The target was a TetR/AcrR family transcriptional regulator from Pseudomonadota.

Target sequence: MGRSSQVKAQENRAKIVETACRLFRESGVENVSVAQVMAANAMTVGGFYKHFDSKDALVAEAFALAFDQSQQAWEQVYQRADAAAESRCAALVRQYLRNRATSNRCPLVAFAAPVVTGEVNEACAEAYVSGTEKLFETFVSEMTGADGSPPDAEDEDKARVLFAAMVGARLLAQAVGDAPWVKQMEAAVNKAASRPHRG

Starting minibinder sequence: GPSPEELKALREKATAELTKATEAYRDYIEKHGKKNPEKVAELRLKAVEAADDHYDAQGEMKDIEPLLAELRALA

Computed backbone of the complex, before any changes:
């Protein structure tokens, strides 16, 4: 009973983090209460405080989980690009801009506002910064790996521009919708990502 | 979200589109070569977008690997 009870407690904790990650990405941290997260798991609010000291403690773990999920998803895009002999950068930008199966699940966009406004504590902000840096570092690395050469300053600047452009384009597409200028903007970003860098 | 049956149907549709697009790309290259780079890029894009559709439907890369390998060989 003690080992089974401990395993169930750890499974329950993981479910709380997974549910929070989903709800925060869908609705925003401000719009999701501890009670809503616990109710979605058929658990009491008292059960929350057995695992977490505060909402912000949960938010920090949910941010980390969301970025880990993005890293795994981006790795799969890169692997498919390699299998088809397609540029990793082009494939990632195209997938990032086209994936509308579930609206606004990218942590780069979904979690930026509460970090910028300071509505979440330092641990949450650190999870956002760390996750963002890792996604960016991998993005730059995958851009220049085909011939084994290290990226030069121009390669890195192109990567910085493309990363910023795809995040900005996704934010604007979500906020504005299907206006023709938004579609033209997405097409331009995809076109820029598809051109080989010249070094 | 979509049911397992809906996801399976989406994967089958994506695989059929990938097959068709890869054949169209191969047939074009065999007939015309690569001298029209805009058309080559267009045909290739249609194939990789079908592969993306397969992934979005929770498909595994191994299930379409021979088609991806053909795209690689034609690149």
């Amino acid at each position: 009973m003690g080992r089974s009870s401990q395993v169930k407690a750890q499974e329950n904790r993981a479910k709380i983090v997974e549910t929070a990650c989903r709800l925060f990405r869908e609705s925003g941290v401000e719009n999701v209460s501890v009670a809503q997260v616990m109710a979605a798991n058929a658990m009491t609010v008292g059960g929350f405080y057995k695992h977490f000291d505060s909402k912000d403690a949960l938010v920090a773990e949910a941010f980390a989980l969301a970025f880990d999920q993005s890293q795994q998803a981006w790795e799969q895009v890169y692997q498919r690009a390699d299998a088809a002999a397609e540029s990793r950068c082009a494939a990632l930008v195209r997938q990032y801009l086209r994936n509308r199966a579930t609206s606004n699940r990218c942590p780069l966009v979904a979690f930026a506002a509460p970090v910028v406004t300071g509505e979440v504590n330092e641990a949450c902000a650190e999870a956002y910064v760390s996750g963002t840096e890792k996604l960016f570092e991998t993005f730059v690395s995958e851009m220049t790996g085909a011939d084994g050469s290290p990226p030069d300053a121009e390669d890195e600047d192109k990567a910085r521009v493309l990363f910023a452009a795809m995040v900005g384009a996704r934010l604007l597409a979500q906020a504005v919708g299907d206006a023709p200028w938004v579609k033209q903007m997405e097409a331009a970003v995809n076109k820029a990502a598809s051109r080989p860098h010249r070094g | 979200g979509p049911s397992p049956e809906e996801l399976k149907a989406l994967r089958e549709k994506a695989t059929a589109e990938l097959t068709k697009a890869t054949e169209a790309y191969r047939d074009y290259i065999e007939k015309h070569g690569k001298k029209n780079p805009e058309k080559v890029a267009e045909l290739r894009l249609k194939a990789v977008e079908a592969a993306d559709d397969h992934y979005d439907a929770q498909g595994e890369m191994k299930d379409i690997e021979p088609l991806l390998a053909e795209l690689r060989a034609l690149a």

All structures and binding changes described here were predicted by a computational model, and none was observed experimentally.

## Trial 1: I29V and V48L

The first trial combined two swaps, I29V and V48L, and predicted binding was improved. Position 29, in helix 1 of the binder, had no lasting contact with the target as either isoleucine or valine. In helix 2, V48 lay against target E86 and R94, and the longer leucine kept both partners. Nearby, binder R44 gained a hydrogen bond to the backbone of target A85. Binder E49 came to rest against target R98 and formed a backbone hydrogen bond with it, while binder D56 lost its salt bridge to that arginine.

Leucine may have fitted the aliphatic stems of target E86 and R94 better than valine did, although neither swap was tested alone. Both were carried forward into the parent sequence, the best design so far and the basis of the next trial.

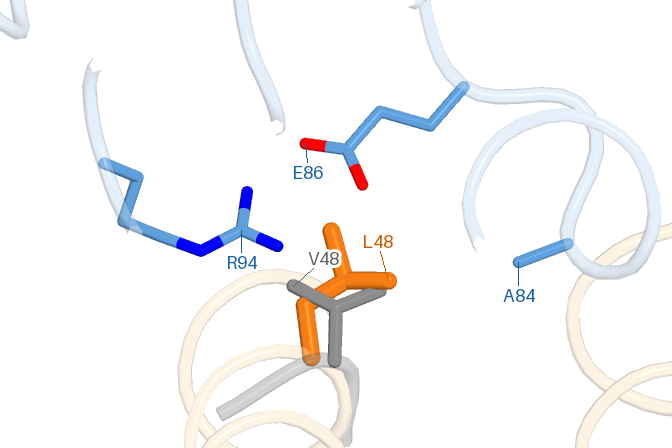
The V48L swap beside target A84, E86 and R94, with the old side chain in gray, the new one in orange and target residues in blue. Here and below, any dashes link polar atoms that lie close in one sampled model; only those that persist from model to model count as bonds in the text.

## Trial 2: Y55W and R72V

With Y55W and R72V together, predicted affinity decreased sharply. In the parent sequence, Y55 on helix 2 hydrogen-bonded to the backbone of target A73 and leaned against target Q76 and R80. Binder R72, on helix 3, hydrogen-bonded to the backbone of target D82 and covered target A83, A84 and A85. The variant could not be placed reliably on the target, so its contacts were unknown. Tryptophan may have been too bulky for its site, or valine too short to span the alanines.

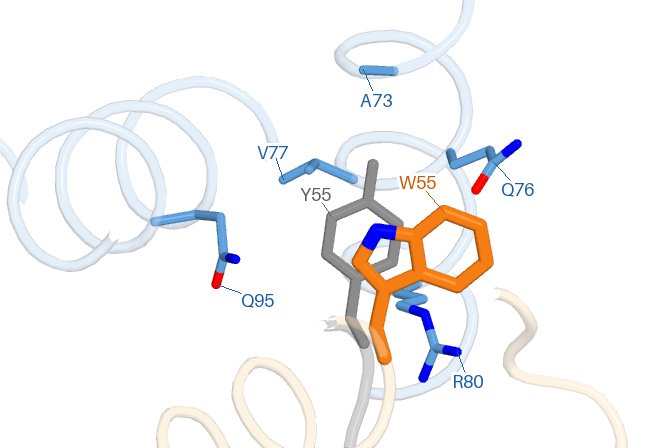
Y55W, with the variant overlaid on the earlier design's pose, near target A73, Q76, V77, R80 and Q95.

## Trial 3: L45V and L48D

The helix 2 swaps L45V and L48D were predicted to be strongly deleterious as a pair. Binder L45 had only grazed target R94, whereas L48 had rested against both E86 and R94 of the target. No dependable bound arrangement emerged for the variant. One plausible cause was that aspartate removed a hydrophobic surface and brought a negative charge close to target E86, although the shorter side chain at position 45 could also have contributed.

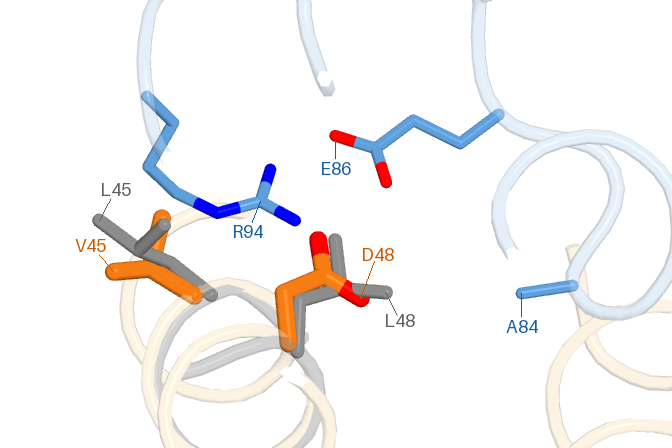
L48D and L45V, superimposed on the earlier design's pose, with target A84, E86 and R94.

## Trial 4: I64W

The modelled interaction became much weaker with I64W. Neither residue at this helix 3 position engaged the target consistently, yet the binder shifted its pose. Binder L71 moved against target R80, A83 and A84, while hydrogen bonds were lost from binder R44 to target A85, from binder E49 to target R98 and from binder D56 to target Q95. The large indole probably disturbed the binder's own packing, which suggested that a residue could affect the interface without being part of it.

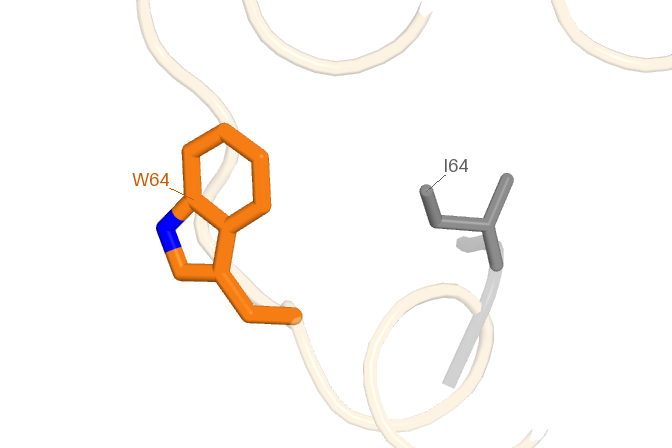
I64W, with the old binder overlaid on the new pose and no target residue near enough to be drawn.

## Trial 5: Y55F

Predicted affinity increased with Y55F. Removing the hydroxyl eliminated the hydrogen bond to the backbone of target A73, and the contact with target Q76 also disappeared, but the ring stayed against target R80. At target R98, binder D56 recovered its salt bridge as binder E49 gave up its interactions.

The useful part of residue 55 therefore appeared to be its ring, which offers a flat surface to an arginine side chain. A partly buried hydroxyl must shed water, and its hydrogen bond may not have repaid that cost. F55 joined the parent sequence.

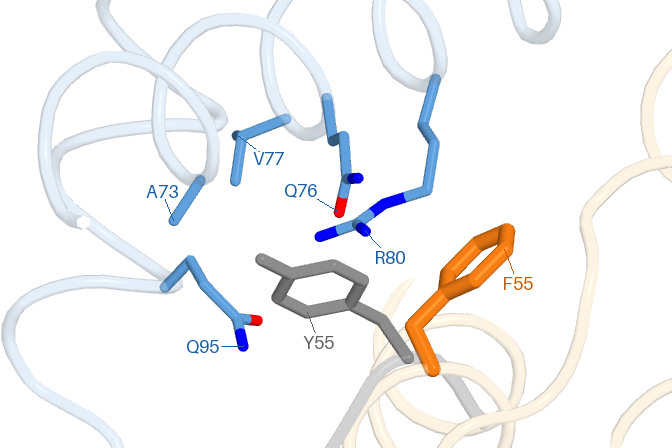
Y55F among target A73, Q76, V77, R80 and Q95.

## Trial 6: A69F

A69F, in helix 3, greatly reduced predicted binding. The alanine had only brushed target A83, and phenylalanine made fuller contact with it. On helix 2, however, binder D52 no longer lay against target R98 and binder D56 lost its salt bridge there, while binder E49 engaged the arginine again. The added bulk may have altered how the binder sat, gaining a small hydrophobic contact at the expense of a better arrangement around target R98.

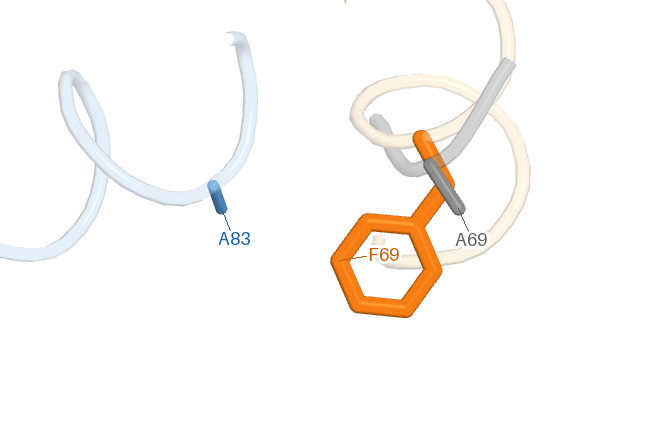
A69F next to target A83.

## Trial 7: R72M

The single swap R72M was predicted to be highly deleterious. Binder R72 had stretched across target A83, A84 and A85, and methionine retained A83 and A85 but not A84. This modest change in contacts did not fully explain so large an effect. Methionine can mimic the aliphatic stem of arginine but cannot donate hydrogen bonds, so the guanidinium group, which reached the target backbone in some of the models, may have mattered.

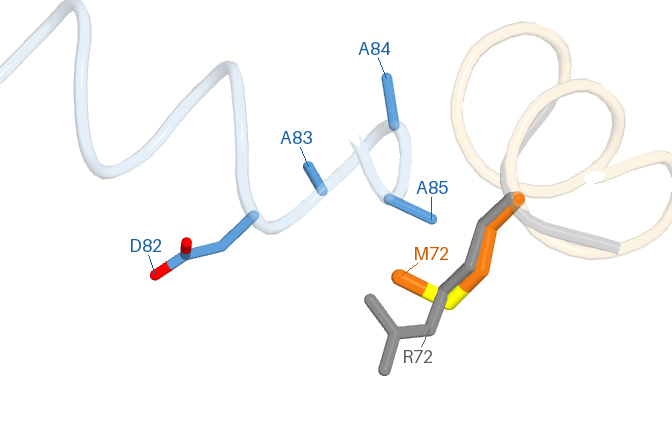
R72M alongside target D82, A83, A84 and A85.

## Trial 8: L71W

Predicted binding was reduced by L71W. This helix 3 leucine had made only marginal contact with target A84, and tryptophan, despite its size, merely skimmed target A84 and A85. Binder M61 gained contact with target A83 and binder L68 with target A84, but binder R72 lost its contact with A84, and the hydrogen bond from binder D56 to target Q95 disappeared. The new packing apparently did not compensate for these losses.

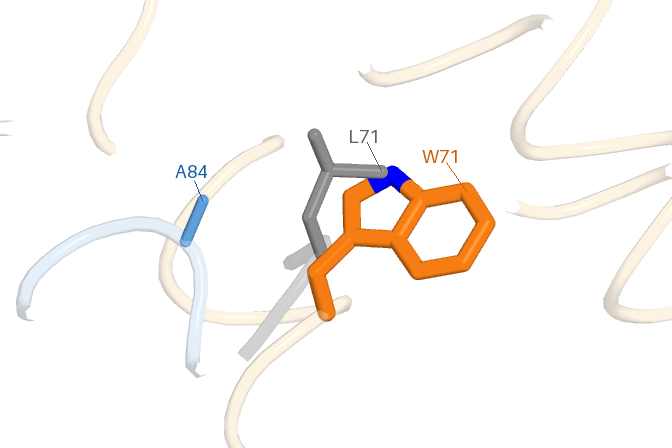
L71W near target A84.

## Trial 9: R44I

R44I made the modelled interaction far weaker. From helix 2, the arginine had hydrogen-bonded to the backbone of target A84 and A85, where a target helix gives way to a loop. Isoleucine made no persistent contact. Carbonyl groups at the end of a helix lack their usual partners and suit a long, positively charged donor, a role that a short hydrocarbon side chain presumably could not fill.

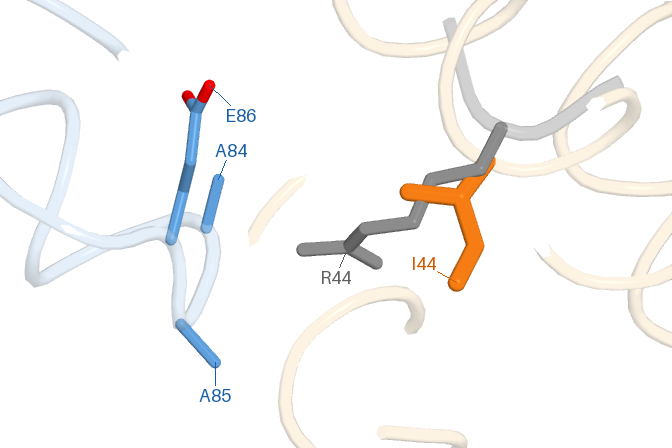
R44I with target A84, A85 and E86.

## Trial 10: R44V and E49P

When R44V was combined with E49P, predicted affinity fell steeply. The model found no trustworthy placement for this variant. Valine could not reproduce the hydrogen bonds from binder R44 to the backbone of target A84 and A85. Binder E49 had been only in light contact with target R94 and R98, but proline lacks an amide hydrogen and may have distorted helix 2. Either swap could have accounted for the loss.

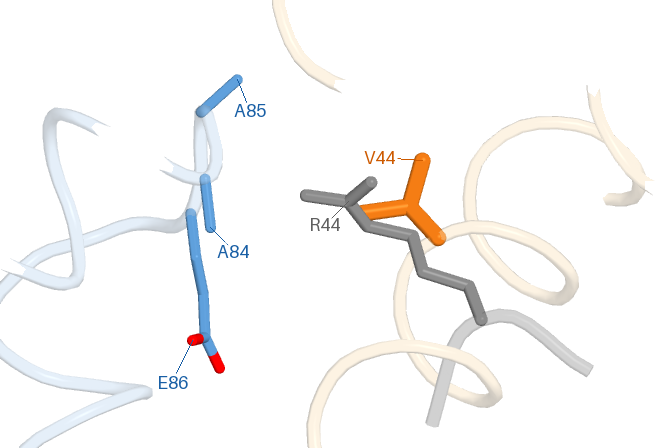
R44V facing target A84, A85 and E86.

## Trial 11: Q58G

The swap Q58G was predicted to be beneficial. Position 58 lay in the loop between binder helices 2 and 3 and had no stable contact with the target before or after, so the contacts offered no explanation. Glycine can adopt backbone angles that are unfavorable for other residues, and it may have eased the turn joining the two binding helices. G58 was retained in the parent sequence.

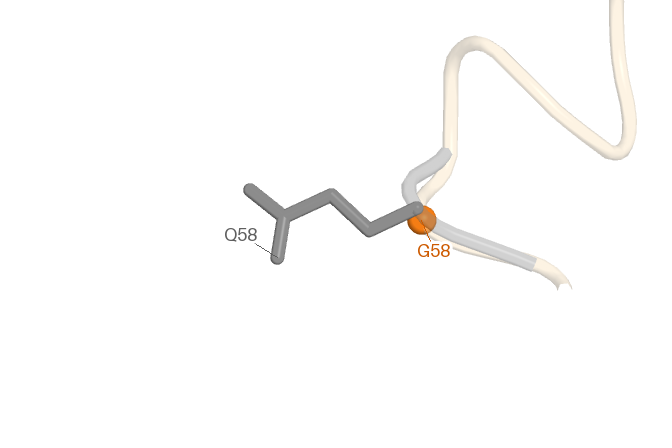
Q58G, with no target residue close enough to be shown.

## Trial 12: N36D

Predicted binding was essentially unchanged by N36D. Neither asparagine nor aspartate made sustained contact with the target from this binder loop. A swap that preserved size and shape away from the interface seemed to be tolerated despite the added charge, and the parent sequence kept N36.

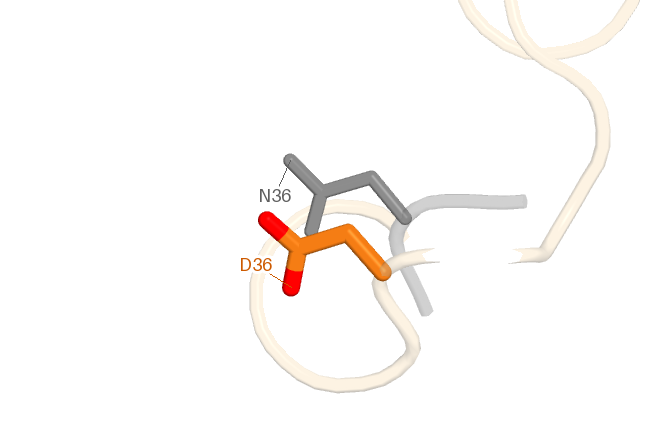
N36D, with no target residue within drawing distance.

## Trial 13: L45W and M61H

Together, L45W and M61H caused a large decrease in predicted affinity. At binder position 45, a glancing contact with target R94 grew into packing against target R94 and N190. In helix 3, binder M61 had rested on target R80, whereas histidine left that residue and only just reached target A83. The loss of a flexible, hydrophobic partner for R80 may have outweighed the new contacts, or the tryptophan may itself have been unfavorable; the trial could not distinguish the two.

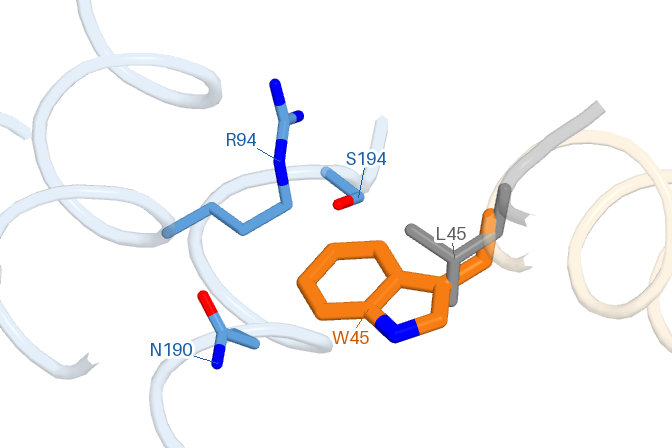
L45W beside target R94, N190 and S194.

## Trial 14: D52N

D52N was predicted to be neutral. On helix 2, the aspartate had formed salt bridges with target R94 and R98. Asparagine instead hydrogen-bonded to target R94 and Q95, while still lying against R98. Hydrogen bonds thus appeared able to substitute for charge at this position, perhaps because binder D53 and D56 still paired with target R98. The swap was not carried forward.

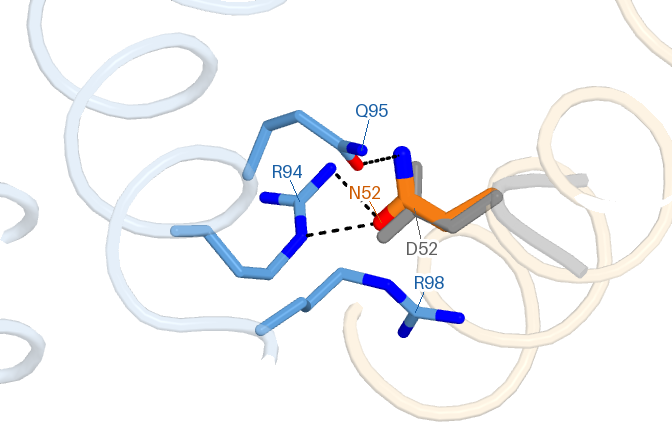
D52N among target R94, Q95 and R98.

## Trial 15: R44V and A69Y

The modelled interaction weakened greatly with R44V and A69Y. Like isoleucine before it, valine at binder position 44 lost the hydrogen bonds to the backbone of target A84 and A85. Binder Y69 settled against target A83, while binder R72 lost its hydrogen bond to the A83 backbone and its packing against target A83 and A84. Tyrosine may have crowded out the arginine. Since R44I and A69F had each been predicted to be deleterious alone, both swaps plausibly contributed.

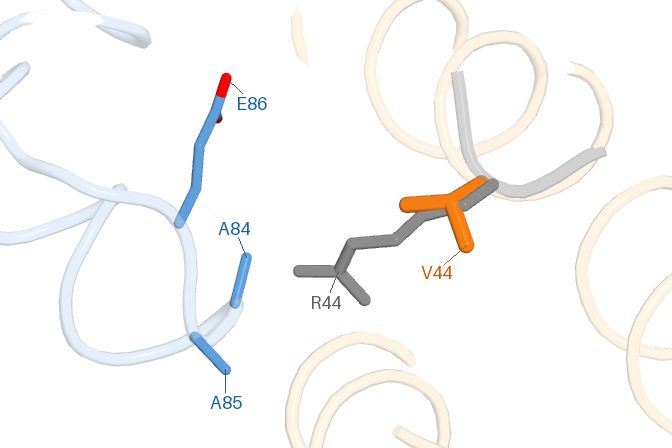
R44V shown with target A84, A85 and E86.

## The final design and the target's preferences

The best design was that of trial 11, which carried I29V, V48L, Y55F and Q58G. Its predicted binding was greatly improved over the starting design, and its interface was modelled with confidence.

Final sequence: GPSPEELKALREKATAELTKATEAYRDYVEKHGKKNPEKVAELRLKALEAADDHFDAGGEMKDIEPLLAELRALA

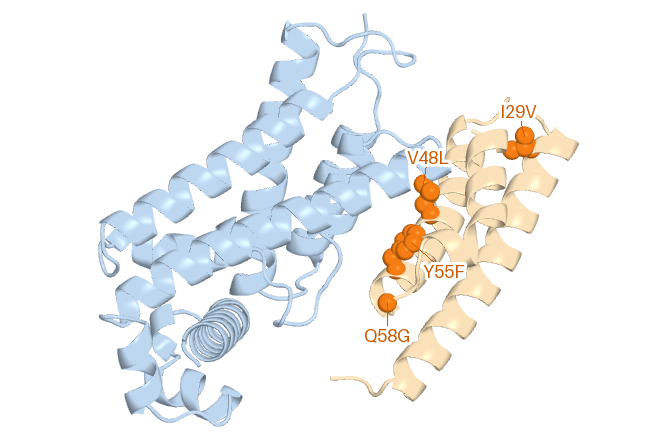
The whole final complex, with the target in pale blue, the binder in pale orange and side chains that differ from the start as orange spheres.

The predictions favored a binder that held the target's A83 to A85 segment with arginines at positions 44 and 72, both able to hydrogen-bond to its backbone, and with L68 against target A83. They also favored moderately sized hydrophobic residues against the target's long, charged side chains: leucine at binder position 48 for E86 and R94, and phenylalanine at 55 and methionine at 61 for R80. Target R94, Q95 and R98 were matched by the acidic binder cluster of D52, D53 and D56, in which asparagine served about equally well at 52. Away from the interface, glycine was preferred to glutamine at loop position 58.

The predictions disfavored hydrophobic replacements for binder R44 or R72, and large aromatic residues at 64, 69 or 71, even where these added contacts. Aspartate at 48, proline at 49, histidine at 61, valine at 45 and tryptophan at 45 or 55 were also suspect, although each was tested only alongside another swap. Overall, predicted binding was best served by preserving the backbone hydrogen bonds and the acidic cluster while keeping the surrounding hydrophobic side chains moderate in size.